Side-chain swaps in a nanobody against ribosome-binding factor A

The target is ribosome-binding factor A from Oenococcus oeni: MPKHAKSARLLRVEGTIQREISEILVKEVSDPRLKDVTITGIDMTPDFSIAYVYWTIYSDLASSGEKADAGLQAAKGLIKRQLARKMTTFKIPDLIFKRDTAIEYGDHIEQLIAKLNHESK

The starting nanobody, numbered sequentially rather than by an antibody scheme: QLQLVESGGGLVQAGGSLRLSCTASGRTLVIGWFRQGPGKEREFVALIIWASGNTYYADSVKGRFTISRDNAKNTLYLQMNSLKSEDTAVYYCAAYALDRETYLPSSYWGKGTRVTVSS

This is the structural model for those sequences.
Amino acid sequence: MPKHAKSARLLRVEGTIQREISEILVKEVSDPRLKDVTITGIDMTPDFSIAYVYWTIYSDLASSGEKADAGLQAAKGLIKRQLARKMTTFKIPDLIFKRDTAIEYGDHIEQLIAKLNHESK
Amino acid sequence: QLQLVESGGGLVQAGGSLRLSCTASGRTLVIGWFRQGPGKEREFVALIIWASGNTYYADSVKGRFTISRDNAKNTLYLQMNSLKSEDTAVYYCAAYALDRETYLPSSYWGKGTRVTVSS
Repeated sequence: MPKHAKSARLLRVEGTIQREISEILVKEVSDPRLKDVTITGIDMTPDFSIAYVYWTIYSDLASSGEKADAGLQAAKGLIKRQLARKMTTFKIPDLIFKRDTAIEYGDHIEQLIAKLNHESK
Repeated sequence: QLQLVESGGGLVQAGGSLRLSCTASGRTLVIGWFRQGPGKEREFVALIIWASGNTYYADSVKGRFTISRDNAKNTLYLQMNSLKSEDTAVYYCAAYALDRETYLPSSYWGKGTRVTVSS
């Protein structure tokens, strides 16, 4: 059981970054390794210096995940530049891309079920 | 907007079998089945995580129901065997998928297909 909830400001910034990165991937990035990538969440450090960017990929090919990881690393600079253009009043955090193993392997499956059902338990 | 269309519901005798289908109009991250019986709250039945293929089942259906998919057709199946009267419900396909307008994942629901198990 967590001792601290994230602040409203932190949650709002995480949501904004998630939306903006997702849009950048669709509109600004042409790398074919990234066409099926979905950003599933952002976890920022409390000082806003680092954003852990969780992602998954719509593919049943094992190699697609490795290629997407490489593509995200290659696109990091472009993504940060596009974020800076969009979030001019905010210092852009360093981005660390992590594959969302929780969604892919069912960690916290009860939370996922509740999200689909619009209820929390 | 992702659309989910269920089919395959009907009337079946207890002990019988039925196969439900759900066709998705696009790609999903997670897709599965929920059901709502008469006078009951909607409950989870089964889901599959599209990337890994991992499946999860409610305890009440384990060993009797099998969820599967056809990636080429964007179609989800629920094979229901050894049906009981308690399985009578409207079965809903539900998915977690990228919303093309907001660029964030969202939940989507079909309209449901009715399954009636007679004793």

Every structure and binding outcome here comes from computation, and none from measurement.

The first variant swaps binder Arg27 to Ile in CDR1, the first binding loop. The arginine forms a salt bridge with target Asp36, rests on target Tyr58 and lies near the like charge of target Lys35. The variant ranks level with the starting design, which remains the reference, the best design so far. Ile27 keeps only the Tyr58 contact, so losing the salt bridge may be offset by relief from repulsion.

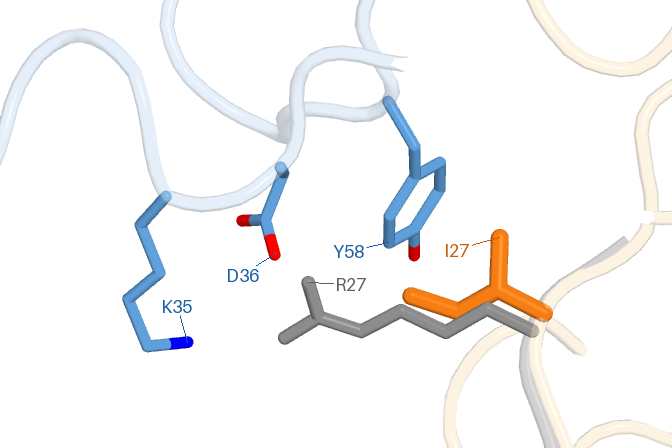
Binder Arg27 to Ile near target Lys35, Asp36 and Tyr58, with the old side chain gray, the new one orange and target residues blue. Throughout, dashed lines are the polar contacts of just the one model drawn; the text follows the consensus of the predictions, so the two can differ.

In CDR2, binder Ile49 lies against target Ile103 and Glu104. Swapping Ile49 to Val is predicted to leave binding about the same. The shorter valine reaches Glu104 but not Ile103, which suggests that this particular contact adds little.

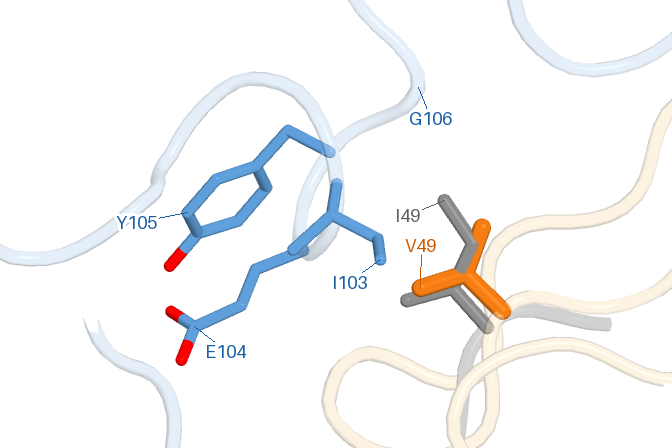
Binder Ile49 to Val beside target Ile103 through Gly106.

One variant combines binder Arg27 to Leu, Ala51 to Val, Tyr103 to Phe and Leu104 to Tyr. Arg27 meets target Asp36 and Tyr58, and Ala51 touches target Glu104. In CDR3, Tyr103 covers Ser22, Glu23 and Val26 of a target helix, and Leu104 covers its Gln18 and Arg19. The calculation has no preference between this set and the reference. The salt bridge and a backbone hydrogen bond to target Ser22 disappear, while Phe103 reaches target Lys27 and Tyr104 bonds to the backbone of target Gly15. Gains and losses may cancel.

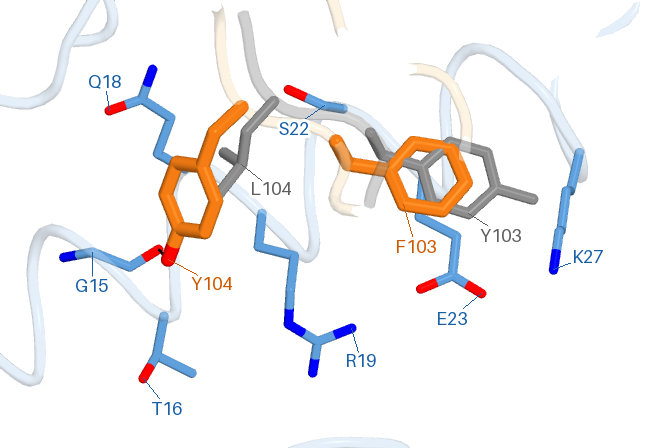
Binder Tyr103 to Phe and Leu104 to Tyr along target Gly15, Gln18, Arg19, Ser22, Glu23 and Lys27.

Binder Tyr103 to Asp, made alone, replaces the ring lying across target Ser22, Glu23 and Val26. This is predicted to destabilize the complex. No reliable binding arrangement emerges, so new contacts cannot be read. A short carboxylate probably gives up the ring's packing while bringing negative charge near Glu23.

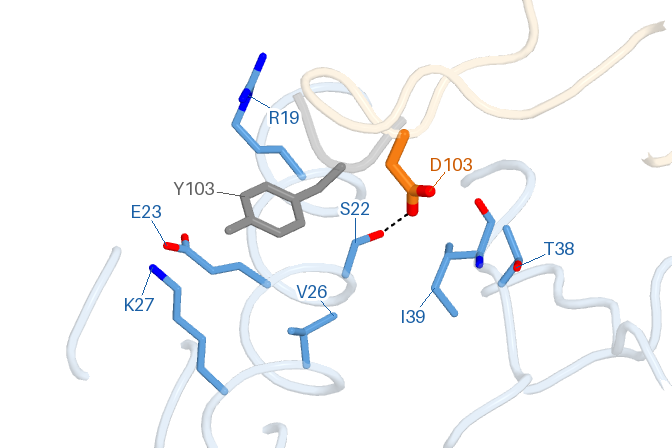
Binder Tyr103 to Asp with target Arg19, Ser22, Glu23, Val26 and Lys27.

Binder Asn54, in CDR2, only grazes target Glu104 and Tyr105. With Asn54 to Lys, the ranking hardly moves. The lysine brushes Tyr105 and forms no salt bridge with Glu104, so its charge appears to go unused.

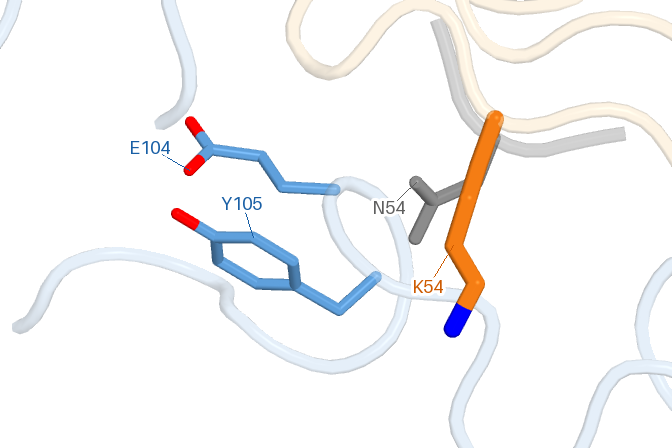
Binder Asn54 to Lys near target Glu104 and Tyr105.

Binder Asn54 to Arg puts a different positive group at the same loosely engaged site. It is neither favored nor disfavored by the calculation. Arginine lies against target Tyr105 and hydrogen-bonds to its backbone, but the cost of ordering a flexible side chain may absorb the gain.

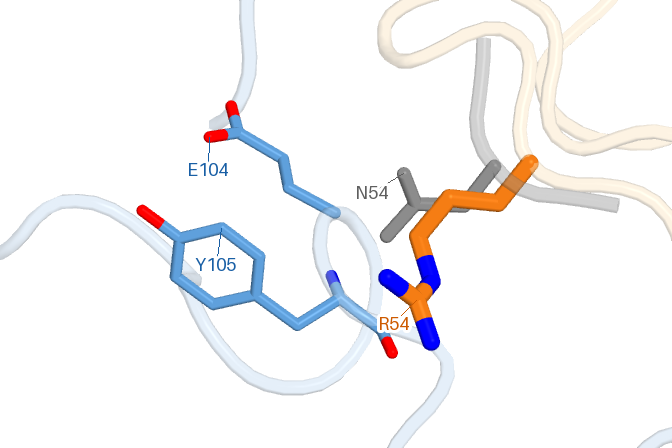
Binder Asn54 to Arg near target Glu104 and Tyr105.

Swapping binder Arg27 to Trp replaces the partner of target Asp36 and Tyr58 with a large ring system. Predicted binding is essentially unchanged. Like isoleucine, tryptophan retains the Tyr58 contact without the salt bridge, suggesting that quite different shapes can serve here.

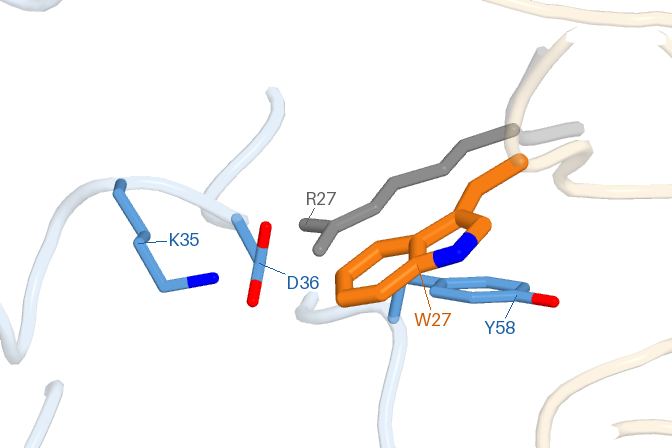
Binder Arg27 to Trp beside target Lys35, Asp36 and Tyr58.

Binder Pro105 to Gly removes a rigid CDR3 residue that skims target Gln18 and Ile39. The variant ranks alongside the reference. Glycine has no lasting contact with the target, while binder Tyr103 gains a backbone hydrogen bond to target Gln18 and some CDR1 contacts shift. The loop seems not to depend on proline's stiffness.

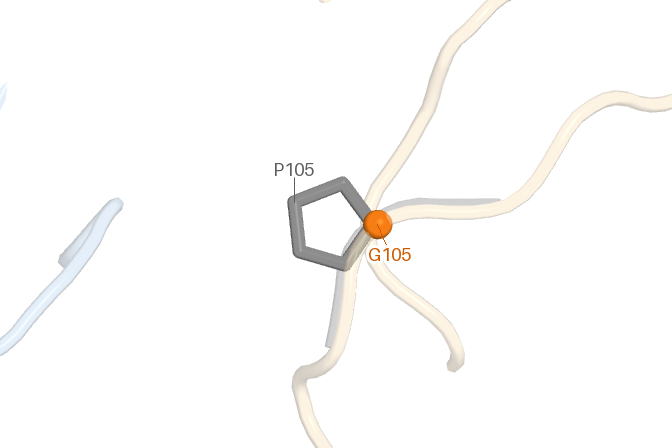
Binder Pro105 to Gly, with the old binder overlaid on the new pose and no target residue near enough to draw.

Binder Ile49 to Met exchanges the branched side chain on target Ile103 and Glu104 for a longer, unbranched one. The swap is predicted to stabilize the complex, and this variant becomes the reference. Met49 leaves Ile103, keeps Glu104 and extends to target Gly106, Ile109 and Leu112, while binder Asn54 gains a hydrogen bond to the backbone of target Tyr105. Methionine's reach and flexibility probably let it settle onto a nonpolar surface that isoleucine and valine fall short of.

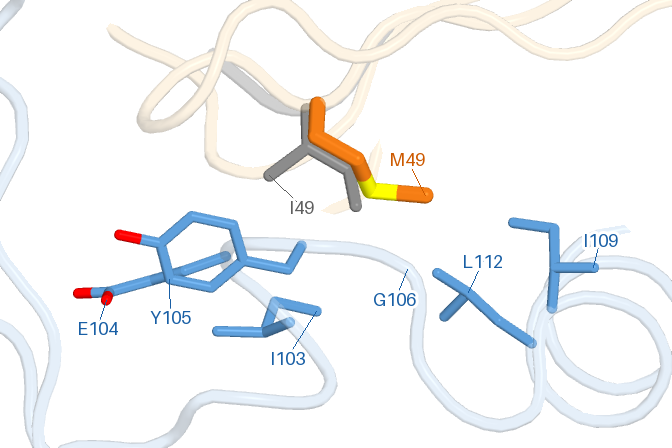
Binder Ile49 to Met among target Ile103, Glu104, Gly106, Ile109 and Leu112.

On this reference, binder Leu47 to Tyr, Met49 to Lys, Ser52 to Leu and Ala94 to Ile are made together. Leu47 and Met49 both touch target Ile109, Ser52 bonds to the backbone of target Glu104, and Ala94, at the base of CDR3, touches target Leu116. The combination ranks far lower and yields no trustworthy pose. Burying a charge, crowding the interface and losing serine's hydroxyl are all plausible causes, but none is isolated.

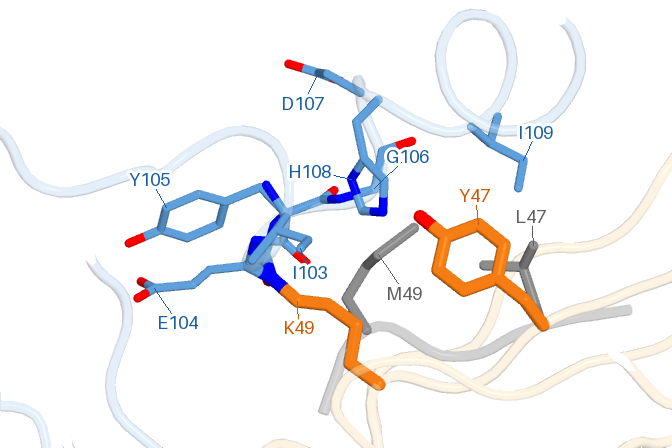
Binder Met49 to Lys and Leu47 to Tyr beside target Ile103 through Ile109.

Binder Met49 to Trp enlarges the side chain lying on target Glu104, Gly106, Ile109 and Leu112. It is strongly disfavored by the calculation. Tryptophan keeps those partners and even bonds to the backbone of target Ile103, but binder Asn54 and Tyr56 both lose their hydrogen bonds to the backbone of target Tyr105. The rigid ring probably gains its own contacts by displacing its neighbors.

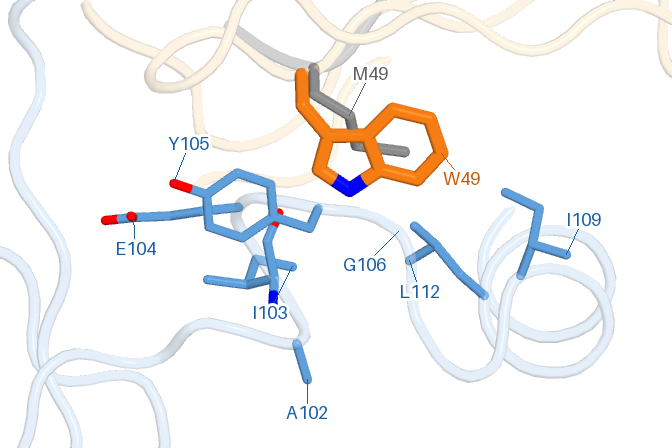
Binder Met49 to Trp among target Ala102 through Gly106, Ile109 and Leu112.

Binder Asn54 to Met removes the amide that now bonds to the backbone of target Tyr105. The predicted stability of the complex stays about the same. Met54 leans on Tyr105 instead, so this hydrogen bond, taken alone, appears replaceable.

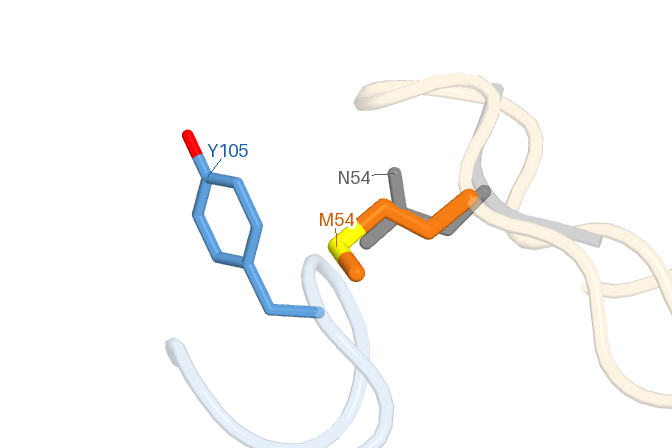
Binder Asn54 to Met next to target Tyr105.

Binder Ser52 holds the backbone of target Glu104 through both its own backbone and its hydroxyl, and touches target Tyr105. Swapping Ser52 to Gly is predicted to impair binding. Glycine makes only glancing contact with Glu104, and even the bond between backbones is gone. Serine likely both supplies a hydroxyl and steadies the turn of CDR2.

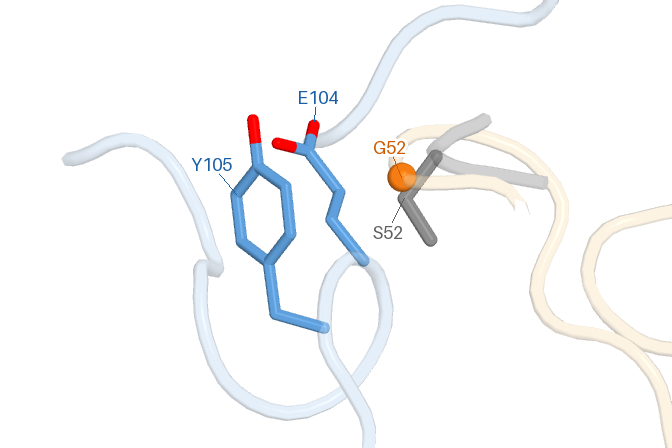
Binder Ser52 to Gly beside target Glu104 and Tyr105.

Binder Leu104 to Phe places a ring where leucine meets target Gln18 and Arg19. The result is a tie with the reference. Phenylalanine keeps Gln18 and trades Arg19 for target Gly15, apparently moving the contact along the helix without improving the fit.

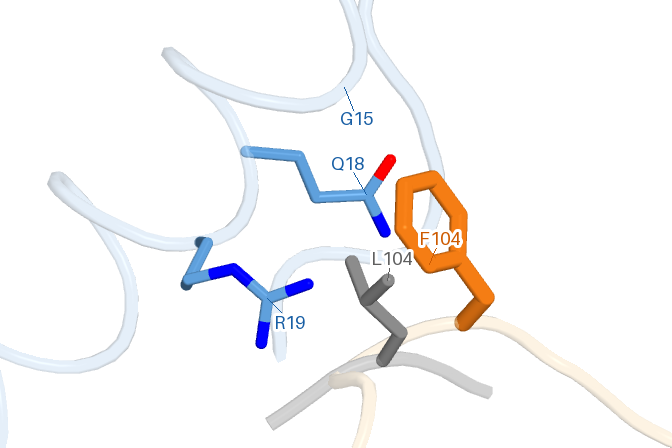
Binder Leu104 to Phe with target Gly15, Gln18 and Arg19.

Binder Pro105 to Gln introduces an amide where proline lightly brushes target Gln18, Ile39 and Thr40. The calculation is indifferent to the swap. Glutamine hydrogen-bonds to Gln18 and the backbone of Ile39, but these bonds may merely replace ones made with water.

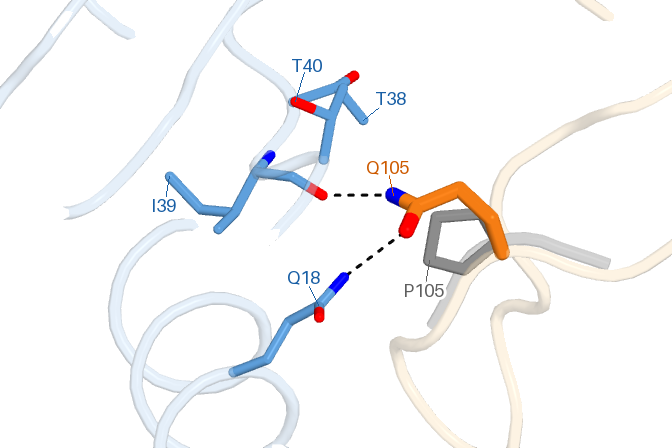
Binder Pro105 to Gln near target Gln18, Thr38, Ile39 and Thr40.

Another variant joins binder Arg27 to Tyr, Tyr56 to Leu, Tyr103 to Leu and Leu104 to Tyr. Arg27 contacts target Asp36 and Tyr58, while Tyr103 and Leu104 line the target helix from Gln18 to Val26. Tyr56, just past CDR2, bonds to the backbone of target Tyr105 and covers target Gly106 and Ile109. The set is predicted to destabilize the complex greatly, and the binder cannot be placed with confidence. Since positions 27 and 104 tolerate other swaps, suspicion falls on the loss of Tyr56 and Tyr103, though neither swap is tested alone.

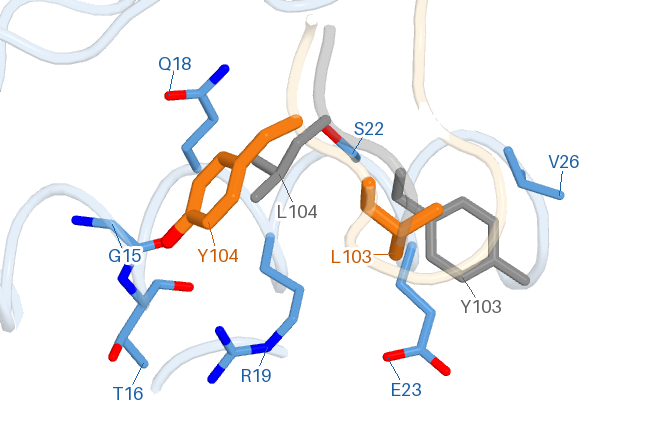
Binder Tyr103 to Leu and Leu104 to Tyr along target Gly15, Gln18, Arg19, Ser22, Glu23 and Val26.

Binder Thr28 to Ala, Ala51 to Ile, Leu104 to Ile and Ser106 to Lys also arrive together. Thr28 grazes target Tyr58, Ala51 touches target Glu104, Leu104 lies on target Gln18 and Arg19, and Ser106 has no regular partner. This variant ranks higher, and all four swaps join Met49 in the reference. The swapped residues keep much the same partners, with Lys106 just reaching target Glu119. Elsewhere, binder Leu29 gains target Thr56 and binder Leu47 gains target Leu116. Subtly better seating is possible, but the contacts single out no swap as the cause.

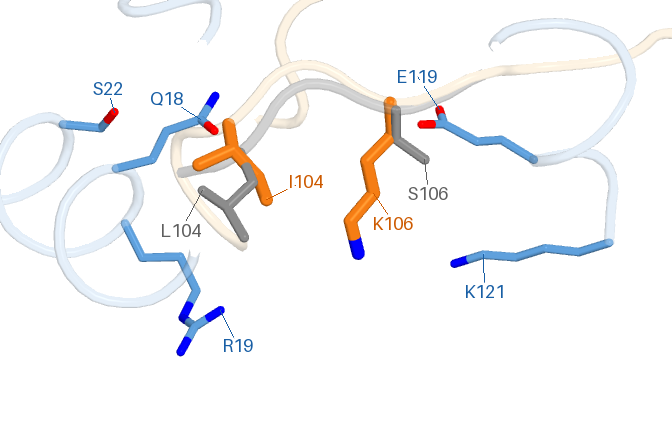
Binder Leu104 to Ile and Ser106 to Lys with target Gln18, Arg19, Ser22, Glu119 and Lys121.

Binder Trp50 to Thr shrinks a CDR2 residue that presses on Tyr58 and Ser59 in a target loop. The swap is predicted to improve binding and is carried into the reference. Threonine itself makes no persistent contact, but binder Ile51 now reaches target Thr56 and binder Leu98 settles against target Tyr58. The bulky tryptophan may have been keeping these surfaces apart.

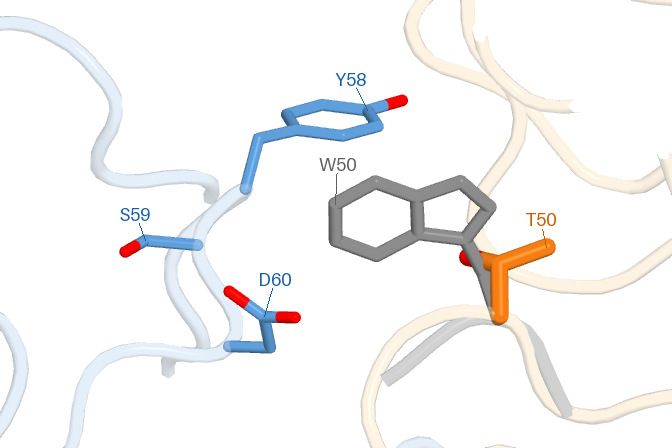
Binder Trp50 to Thr near target Tyr58, Ser59 and Asp60.

Binder Tyr96 to Val shrinks a CDR3 residue that spans target Ile103, Lys115 and Leu116 and hydrogen-bonds to Lys115. The variant ranks lower and is not kept. Valine scarcely reaches Ile103 and Leu116, and binder Leu47 also loses its contact with Leu116. Tyrosine's length and hydroxyl probably let it bridge a gap that valine leaves open.

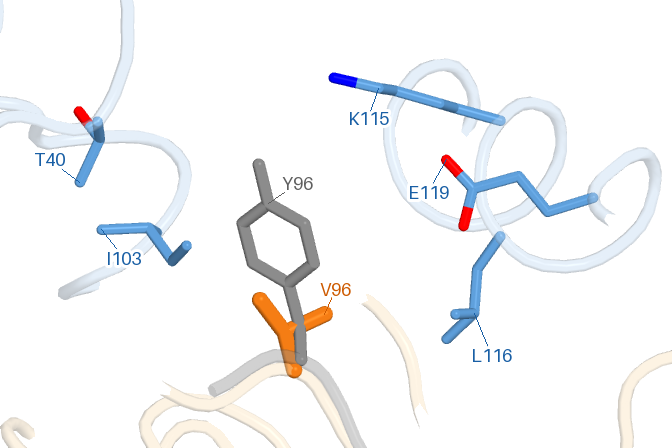
Binder Tyr96 to Val among target Thr40, Ile103, Lys115, Leu116 and Glu119.

The best design overall carries Thr28 to Ala, Ile49 to Met, Trp50 to Thr, Ala51 to Ile, Leu104 to Ile and Ser106 to Lys. It ranks far higher than the start, and its interface is predicted with confidence.

Its sequence is: QLQLVESGGGLVQAGGSLRLSCTASGRALVIGWFRQGPGKEREFVALIMTISGNTYYADSVKGRFTISRDNAKNTLYLQMNSLKSEDTAVYYCAAYALDRETYIPKSYWGKGTRVTVSS

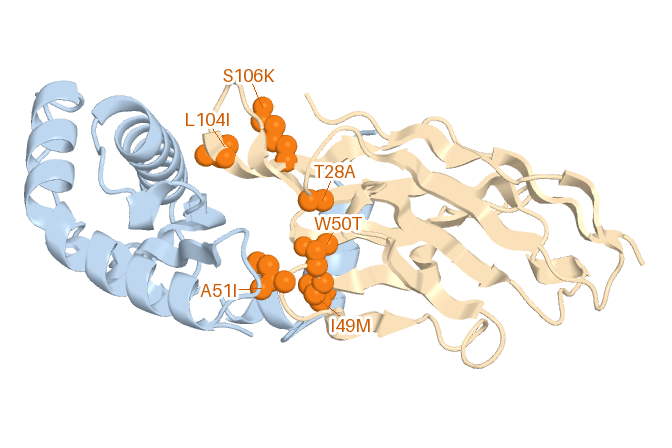
The whole final complex, with the target pale blue, the binder pale orange and side chains that differ from the start as orange spheres.

Against this target, the predictions favor a binder that covers the nonpolar helical surface formed by target Ile103, Ile109, Leu112, Ile113 and Leu116. They prefer a long, flexible, nonpolar side chain at binder position 49, where methionine does best among those tried, and a long aromatic one such as tyrosine at 96. Binder Val30, Phe34, Phe44 and Leu47 complete this cover in the model, though none is tested alone. Alongside it, binder Ser52 and Tyr56 offer hydroxyls to the backbone of target Glu104 and Tyr105, with the clearer evidence for serine.

On the target helix around Ser22, the predictions point to an aromatic residue at binder position 103 beside a nonpolar one at 104. Near target Tyr58, they favor the small threonine over tryptophan at binder position 50. Binder positions 27, 54 and 105 accept varied chemistry, and added hydrogen bonds at the latter two bring no predicted gain. The binder changes to avoid are a bulky ring at 49, glycine at 52, a short side chain at 96 and aspartate at 103. Lysine at 49 and leucine at 56 or 103 also deserve caution, although they appear only in combinations.